Interviewer: The target is the CATRA-Associated Small Protein domain-containing protein from Actinomadura, and the binder is a nanobody.

Target sequence: MERWPETSVREELLDLLNEIPRWRLPDDRWDRTEQYLRALDDALAARDIAELDAAAAGVELCCARRVTRLGEPSTVPPPEPVLERVNQLIHALEPTAPETPEDPLPEPPPVPS

Starting nanobody: QVQLQESGGGLVQAGGSLRLSCAASGSIGRILAMDWDRQAPGKQRELVATIFSNGSIFYADSVKGRFTISRDNAKNTVYLQMNSLKPEDTAVYYCNAAIRGYDGGTYDYWGQGTQVTVSS

Predicted structure:
């Protein structure tokens, strides 16, 4: 069985999440981003694909060029709570790089005869 | 250009209901999402609910189960049905549309807001 969420969705989410540390947004946009990131976390836990898609779309829209390039309000890098949640989400979505060492197939136990 | 007009706000007793409307007019183009935000005096604006172009819906935790967002595409109108209202729902409610421009950028349009007051 394919792992949940499926690989293509996982990779799209990881691409999005890995970009967030470079974003600069106004404070209120970070508040909105955190609301969507919390929803992403909840959707993953509940295995709710519809909520997952909505939350991801919401995060993407937070980065969209909805404000001027000059940045009407001052923009800031992600607040620490946002970075912490982003890192937790990335960790939950990536398979562990060193899962288990490539170990030999375990020998079946001997059958007493 | 796009104009958004909110309506339906008012004074209501706790436990009551209101239905907000937001009608979009002008060069509506590609609407990627419409949402409702609210702002109480002296507080930061917070996102309440979003309906995305593909029909996906987001709700803030504070309103889940009490509020319902919906859209009438024929009228370019978004609605917020607010049930079981609490005094902490008191705020000015703003409609927003995120619209894809011809330059590939995404632009926000905001309404002027409608006041919702919930008395205890």
């Amino acid at each position: 069985m394919e792992r949940w969420p499926e690989t293509s969705v996982r990779e799209e989410l990881l691409d999005l999440l890995n970009e967030i540390p470079r974003w600069r947004l106004p404070d209120d946009r970070w508040d909105r981003t955190e609301q969507y990131l919390r929803a992403l976390d909840d959707a993953l836990a509940a295995r709710d694909i519809a909520e997952l898609d909505a939350a991801a779309a919401g995060v993407e829209l937070c980065c969209a060029r909805r404000v001027t390039r000059l940045g009407e309000p001052s923009t800031v890098p992600p607040p620490e709570p946002v970075l912490e949640r982003v890192n937790q989400l990335i960790h939950a979505l990536e398979p562990t790089a060193p899962e288990t060492p490539e170990d030999p197939l375990p020998e079946p136990p001997p059958v007493p005869s | 250009q796009v104009q958004l007009q909110e309506s339906g706000g008012g004074l209501v007793q706790a436990g009551g209901s209101l239905r907000l409307s937001c009608a979009a007019s002008g060069s509506i183009g590609r609407i990627l999402a419409m949402d409702w935000d609210r702002q109480a005096p002296g507080k930061q604006r917070e996102l309440v609910a979003t309906i995305f172009s593909n029909g996906s819906i987001f709700y803030a935790d504070s309103v889940k189960g009490r509020f319902t967002i919906s859209r009438d595409n024929a009228k370019n109108t978004v609605y917020l049905q607010m049930n079981s209202l609490k005094p902490e729902d008191t705020a000015v409610y703003y409609c927003n549309a995120a619209i894809r421009g011809y330059d590939g950028g995404t632009y926000d349009y905001w309404g002027q807001g409608t006041q919702v007051t919930v008395s205890s």

Residues are numbered sequentially along each chain. The structures and outcomes here are all computed, not measured: each verdict on binding is a prediction drawn from a modelled interface. The starting design is the first running best. What does Ile57→Thr, in the binder's CDR2, do to the interaction with the target?

Designer: It's predicted to loosen it. Ile57 only grazes the target's Glu51 and Ala54, and Thr57 keeps just the light touch on Ala54. Threonine is smaller and more polar, so my inference is that a little greasy contact is lost. The starting design stays the running best.

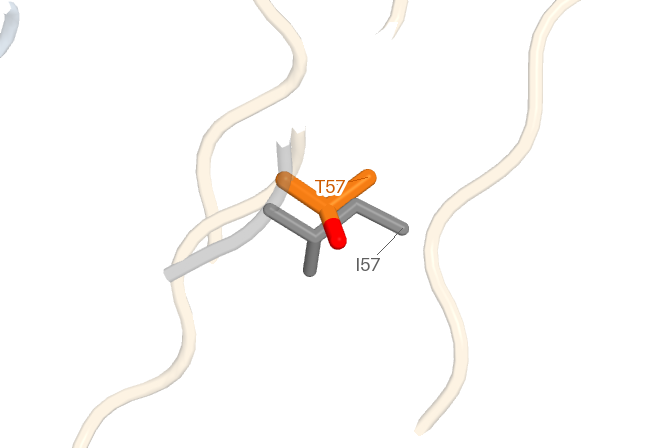
Close-up of Ile57→Thr, with the old side chain in gray and the new one in orange; any target residues in these close-ups are blue, though none lies close enough to be drawn here. In every panel, a dashed line is a polar contact in that particular model; the discussion ignores those that don't recur across predictions.

Interviewer: Next, Thr106→Tyr in CDR3. Would you expect it to destabilise the binder–target complex?

Designer: Yes, the modelled complex is likely destabilised. Thr106 packs against the target's Ala64 and Arg66. Tyr106 rests on Leu61 and Arg65 instead, and the whole modelled pose shifts. The new contacts don't look poorer in themselves, so they don't explain the drop. The starting design carries on.

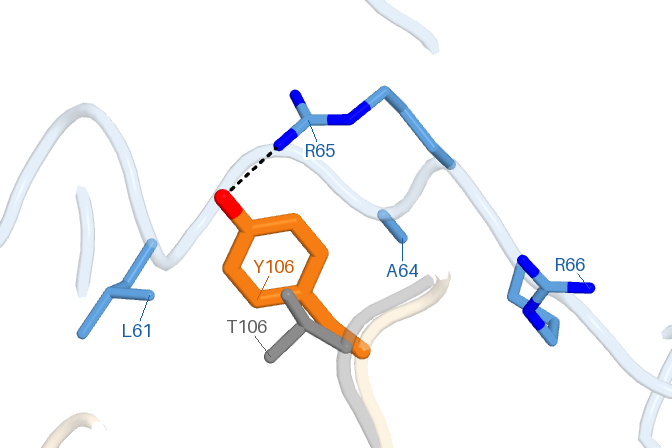
Close-up of Thr106→Tyr beside target residues Leu61, Ala64, Arg65 and Arg66.

Interviewer: The next mutant combines Asp35→Glu in CDR1, Thr50→Phe in CDR2 and Thr106→Tyr again. Real talk, is that trio bad news for binding?

Designer: Yes, predicted binding suffers badly. Before the swaps, Asp35 forms a salt bridge with the target's Arg32, and Thr50 hydrogen-bonds to its Tyr36. The mutant yields no modelled arrangement reliable enough to read new contacts from. Glutamate keeps the negative charge, but phenylalanine can't make threonine's side-chain hydrogen bond, which may be part of the trouble. With three swaps together, the blame can't be divided. The running best is unchanged.

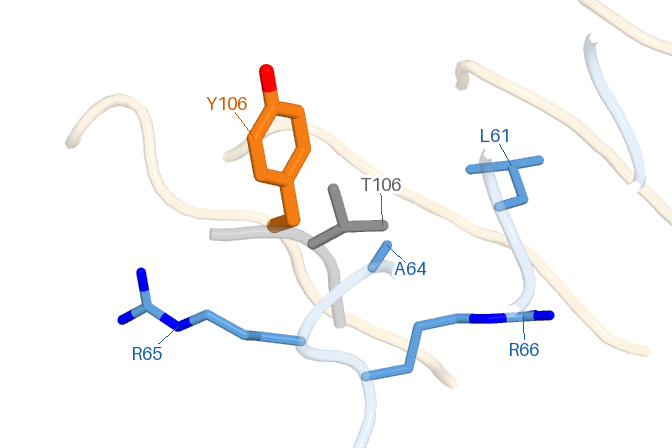
Close-up of Thr106→Tyr, laid onto the earlier design's pose, near target residues Leu61, Ala64, Arg65 and Arg66.

Interviewer: Now Ile57→Thr returns with two CDR3 swaps, Thr106→Ile and Asp108→Glu. Tell me whether the combination affects how the binder binds the target.

Designer: It seems to: binding is predicted to weaken. Yet some contacts look richer. Ile106 packs on the target's Leu61 and Ala64, while Glu108 forms salt bridges with both Arg29 and Arg66, where Asp108 reaches only Arg66. Thr57 still just brushes Glu51 and Ala54. Ile57→Thr also ranks worse alone, so it may contribute, but the other two swaps aren't separated here. The starting design remains the one to beat.

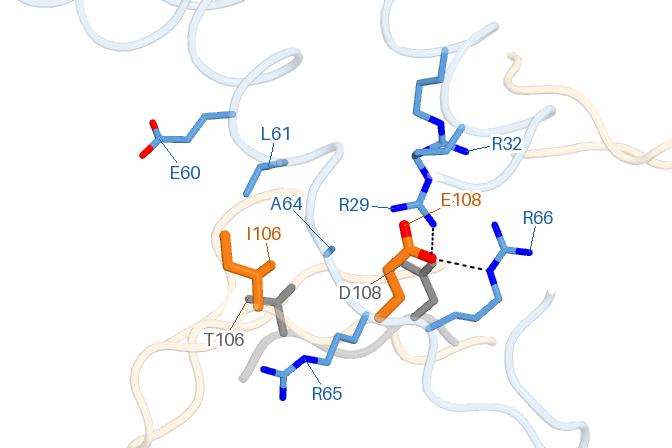
Close-up of Thr106→Ile and Asp108→Glu, with target residues Arg29, Arg32, Glu60, Leu61, Ala64, Arg65 and Arg66.

Interviewer: What does Ala33→Gly, in CDR1, do to the interaction?

Designer: The prediction is a looser interaction. Ala33 has only a faint contact with the target's Leu61, and Gly33 has much the same, so the contacts don't account for the loss. Glycine does make a backbone more flexible, which might matter in this loop. The swap isn't kept.

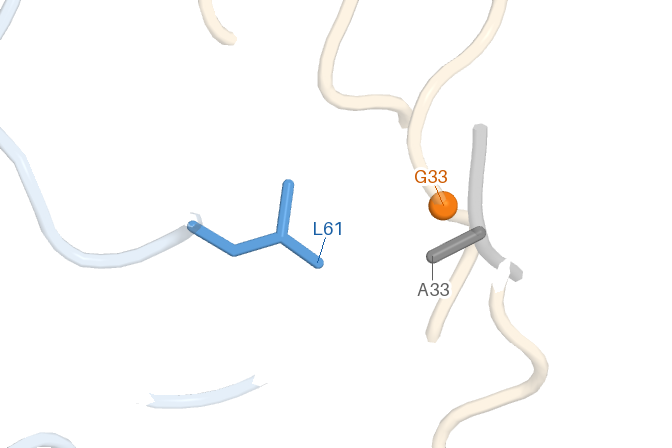
Close-up of Ala33→Gly beside the target's Leu61.

Interviewer: Asp108→Tyr, in CDR3. Would you expect it to destabilise the complex?

Designer: Yes, and by a wide margin in the prediction. Asp108 packs on the target's Arg66 and forms a salt bridge with it. Tyrosine brings size and an aromatic ring but no negative charge, so the likely problem is an arginine left without its partner. The mutant's pose is too uncertain to show what Tyr108 does instead. Asp108 stays.

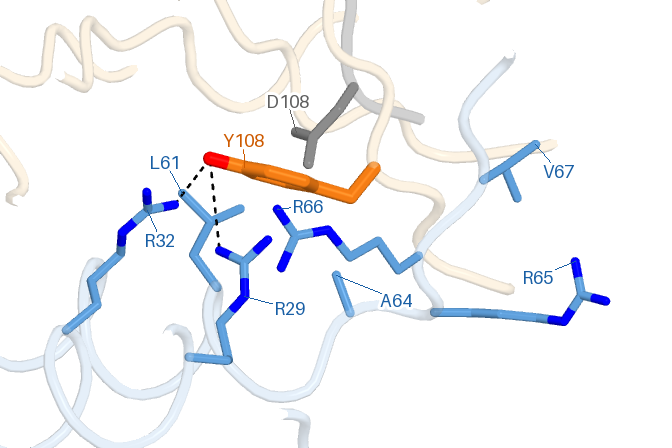
Close-up of Asp108→Tyr near target residues Arg29, Arg32, Leu61, Ala64, Arg65, Arg66 and Val67.

Interviewer: Real talk, is Phe52→Leu, in CDR2, bad news for binding?

Designer: Yes, very bad news as predicted. Phe52 lies across a broad patch of the target: Tyr36, Ala54, Ala57, Gly58 and Leu61. Leucine is also hydrophobic, but it's smaller and has no flat ring, so it probably can't cover that patch. No trustworthy pose emerges for the mutant. The starting design still leads.

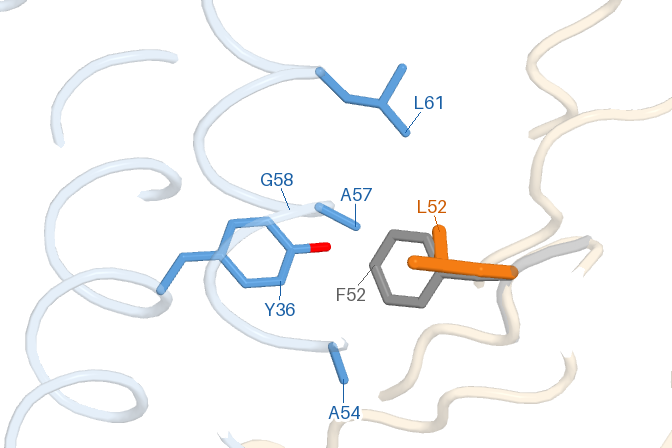
Close-up of Phe52→Leu, laid onto the earlier design's pose, with target residues Tyr36, Ala54, Ala57, Gly58 and Leu61.

Interviewer: Ala98→Thr, at the start of CDR3. Does it affect how the binder binds the target?

Designer: It seems to: binding is predicted to improve. Ala98 makes only a marginal contact with the target's Arg66, whereas Thr98 packs on Leu61. Threonine is a little larger and still carries a methyl group, which plausibly suits that greasy neighbour. This mutant becomes the running best, so Thr98 is carried forward.

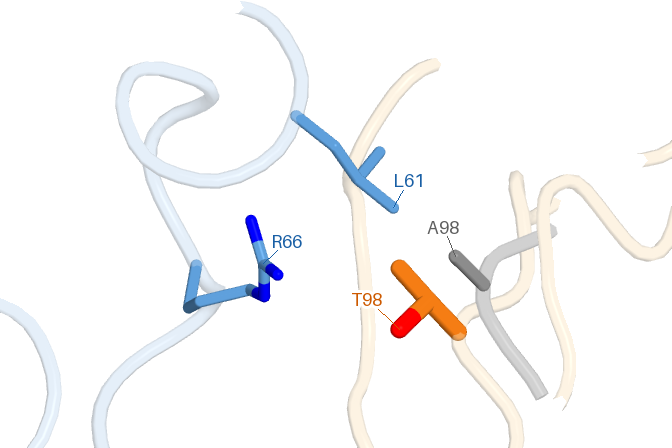
Close-up of Ala98→Thr beside target residues Leu61 and Arg66.

Interviewer: On that background, take Asn54→Ser and Ile57→Thr in CDR2, plus Thr106→Tyr. What does the set do to the interaction?

Designer: It loosens it, according to the prediction. Neither Asn54 nor Ser54 has a lasting target contact, and residue 57 only skims Ala54 either way. Tyr106 adds packing on the target's Leu61 to that on Arg66, and keeps a backbone-to-backbone hydrogen bond with Val67. Phe52 also gains Leu61, but Thr98 loses it. That crowding around one leucine may cancel out, though no single swap can be blamed. The Thr98 design stays in front.

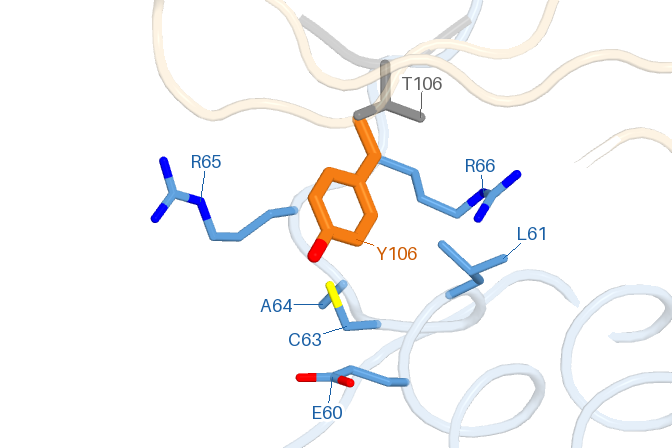
Close-up of Thr106→Tyr with target residues Glu60, Leu61, Cys63, Ala64, Arg65 and Arg66.

Interviewer: And Thr106→Tyr by itself, now that Thr98 is in place? Would you expect it to destabilise the complex?

Designer: No, predicted stability stays about the same. Tyr106 packs on the target's Leu61 and Ala64, where Thr106 packs on Arg66, and the backbone hydrogen bond with Val67 survives. It looks like an even trade. The swap ranked worse on the starting design, so its effect seems to depend on its surroundings. The running best doesn't change.

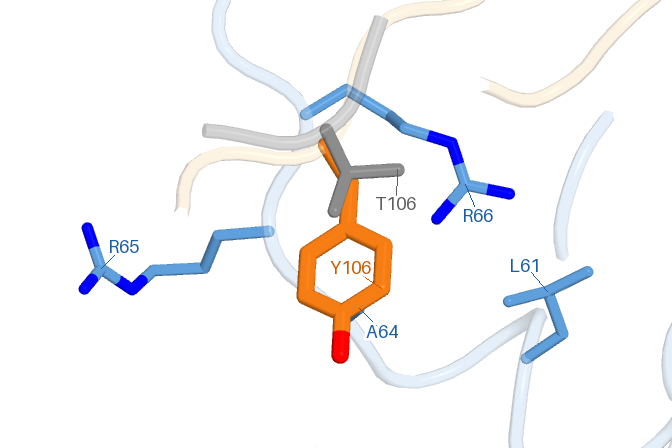
Close-up of Thr106→Tyr on the Thr98 background, near target residues Leu61, Ala64, Arg65 and Arg66.

Interviewer: Real talk, is Ser56→Leu, joined by Ile57→Thr and Thr106→Tyr, bad news for binding?

Designer: Yes, the prediction is weaker binding. Leu56 packs on the target's Asp53 as well as Ala54, while Ser56 touches only Ala54. Tyr106 packs on Leu61 and Arg66, but the binder's Asp108 no longer packs on Arg66. A greasy leucine against a charged aspartate is a doubtful gain, though the three swaps can't be untangled. The mutant is set aside.

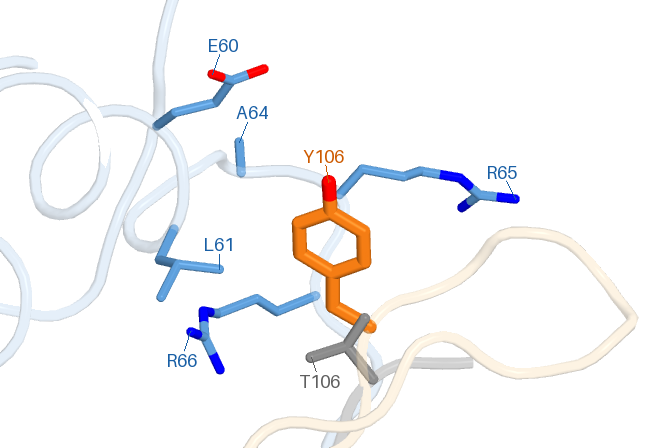
Close-up of Thr106→Tyr, from the mutant with Ser56→Leu and Ile57→Thr, with target residues Glu60, Leu61, Ala64, Arg65 and Arg66.

Interviewer: Now Asn54→Ser with two CDR3 swaps, Arg100→Glu and Thr106→Tyr. Does this mutant bind the target differently?

Designer: It seems to: binding is predicted to improve. Arg100 has no steady partner, but Glu100 forms a salt bridge with the target's Arg65. Tyr106 packs on Leu61, Arg65 and Arg66, and hydrogen-bonds to Arg65. Ser54 still touches nothing consistently. Turning a positive side chain negative beside an arginine is the likeliest help, since Thr106→Tyr alone is neutral on this background, but Glu100 isn't tested alone. All three swaps join Thr98 in the new running best.

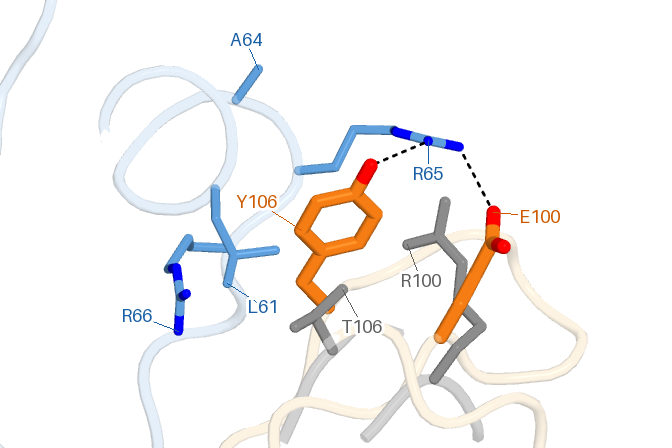
Close-up of Arg100→Glu and Thr106→Tyr beside target residues Leu61, Ala64, Arg65 and Arg66.

Interviewer: What does Phe52→Thr do to the interaction?

Designer: It's predicted to loosen it drastically. Phe52 packs on the target's Tyr36, Ala54, Ala57 and Gly58. Threonine is small, partly polar and not aromatic, so it probably leaves much of that surface uncovered. Again, the mutant's pose can't be trusted for detail. Phe52 stays.

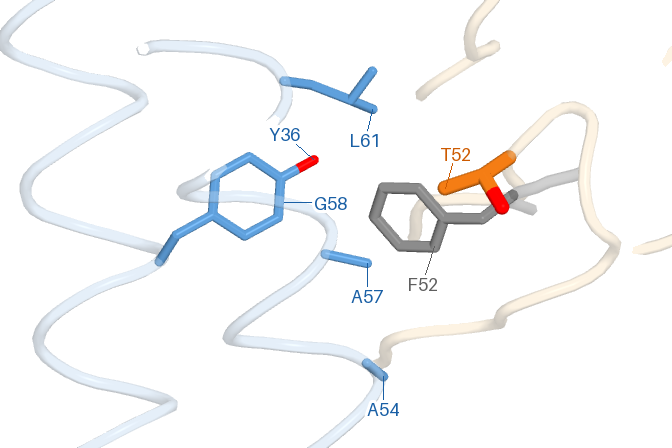
Close-up of Phe52→Thr with target residues Tyr36, Ala54, Ala57, Gly58 and Leu61.

Interviewer: Three CDR3 swaps together: Thr98→Val, Tyr106→Asp and Asp108→His. Would you expect them to destabilise the complex?

Designer: Yes, severely, by the prediction. Val98 loses the packing on the target's Leu61. Asp106 gains a salt bridge with Arg66 but gives up tyrosine's wider contacts. His108 packs on and hydrogen-bonds to Arg29, yet Asp108's salt bridges with Arg29 and Arg66 vanish, as does Glu100's with Arg65. Histidine can't supply aspartate's negative charge, a probable part of the cost, though the shares are unknown. The running best holds.

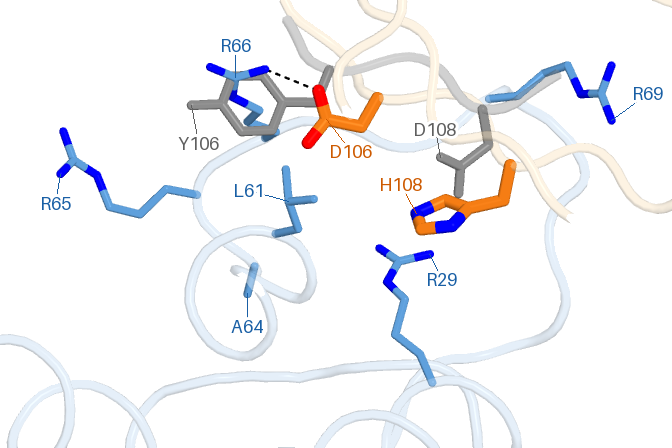
Close-up of Tyr106→Asp and Asp108→His near target residues Arg29, Leu61, Ala64, Arg65, Arg66 and Arg69.

Interviewer: Real talk, is Phe58→Gly in CDR2, with Tyr106→Gly and Asp108→Leu in CDR3, bad news for binding?

Designer: Yes, predicted binding collapses. Phe58 packs on the target's Gln35, Tyr36 and Ala39, Tyr106 covers Leu61, Arg65 and Arg66, and Asp108 pairs with Arg29 and Arg66. The swaps remove two aromatic rings and a negative charge, which would plausibly strip away much of the grip. The model settles on no clear pose, and the three effects stay entangled. None is adopted.

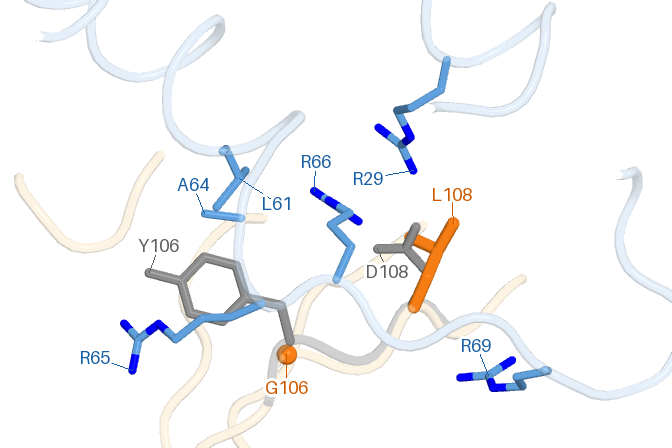
Close-up of Tyr106→Gly and Asp108→Leu, laid onto the earlier design's pose, with target residues Arg29, Leu61, Ala64, Arg65, Arg66 and Arg69.

Interviewer: Gly104→His, Tyr106→Asn and Tyr107→Arg, all in CDR3. Does this mutant change how the binder binds?

Designer: It seems to: binding is predicted to weaken greatly. Gly104's backbone hydrogen bond to the target's Arg65 gives way to a faint touch of His104 on Arg66. Asn106 hydrogen-bonds to the backbone of Leu61, and Arg107 finds a salt bridge with Glu72. But Glu100 loses Arg65, and Asp108 loses Arg66. One new salt bridge for two lost looks like a poor exchange, though the swaps can't be judged singly. The running best stands.

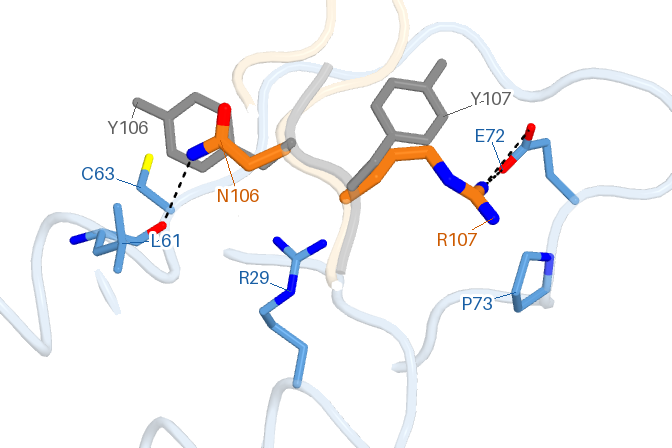
Close-up of Tyr106→Asn and Tyr107→Arg, with the old binder laid onto the new pose, near target residues Arg29, Leu61, Cys63, Glu72 and Pro73.

Interviewer: So which design finishes on top?

Designer: The one carrying Asn54→Ser, Ala98→Thr, Arg100→Glu and Thr106→Tyr, predicted to bind far better than the start.

Final design: QVQLQESGGGLVQAGGSLRLSCAASGSIGRILAMDWDRQAPGKQRELVATIFSSGSIFYADSVKGRFTISRDNAKNTVYLQMNSLKPEDTAVYYCNATIEGYDGGYYDYWGQGTQVTVSS

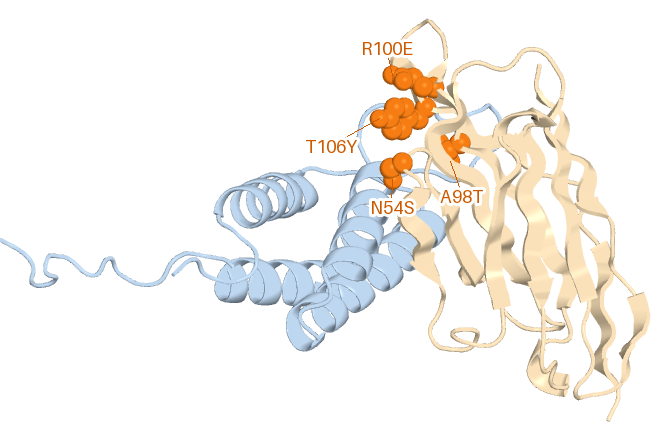
The whole final complex, with the target in pale blue, the binder in pale orange, and the side chains that differ from the start as orange spheres.

Interviewer: What does this target want from a binder?

Designer: The predictions favor negative charge facing its arginines. In the final model, Asp35 and Asp37 pair with Arg32, Glu100 with Arg65, and Asp108 with Arg29 and Arg66. Asp108 has the clearest support: tyrosine there fails alone, and histidine and leucine fail in company. Glutamate keeps the charge but has only been tried in a losing trio.

They also favor a large aromatic at 52, where leucine and threonine each fail alone. Phe58 probably matters too, though it's only been tested in combination. Beside Leu61, Thr98 beats alanine. Tyr106 depends on context: worse on the start, neutral once Thr98 is there, and part of the winning trio with Glu100. Keep Ile57 and Ala33, since the single swaps tried there both rank worse.

What to avoid is shrinking Phe52 or taking the negative charge away from 108. Be wary, too, of judging a swap by its new contacts alone: several mutants gain some and still rank worse.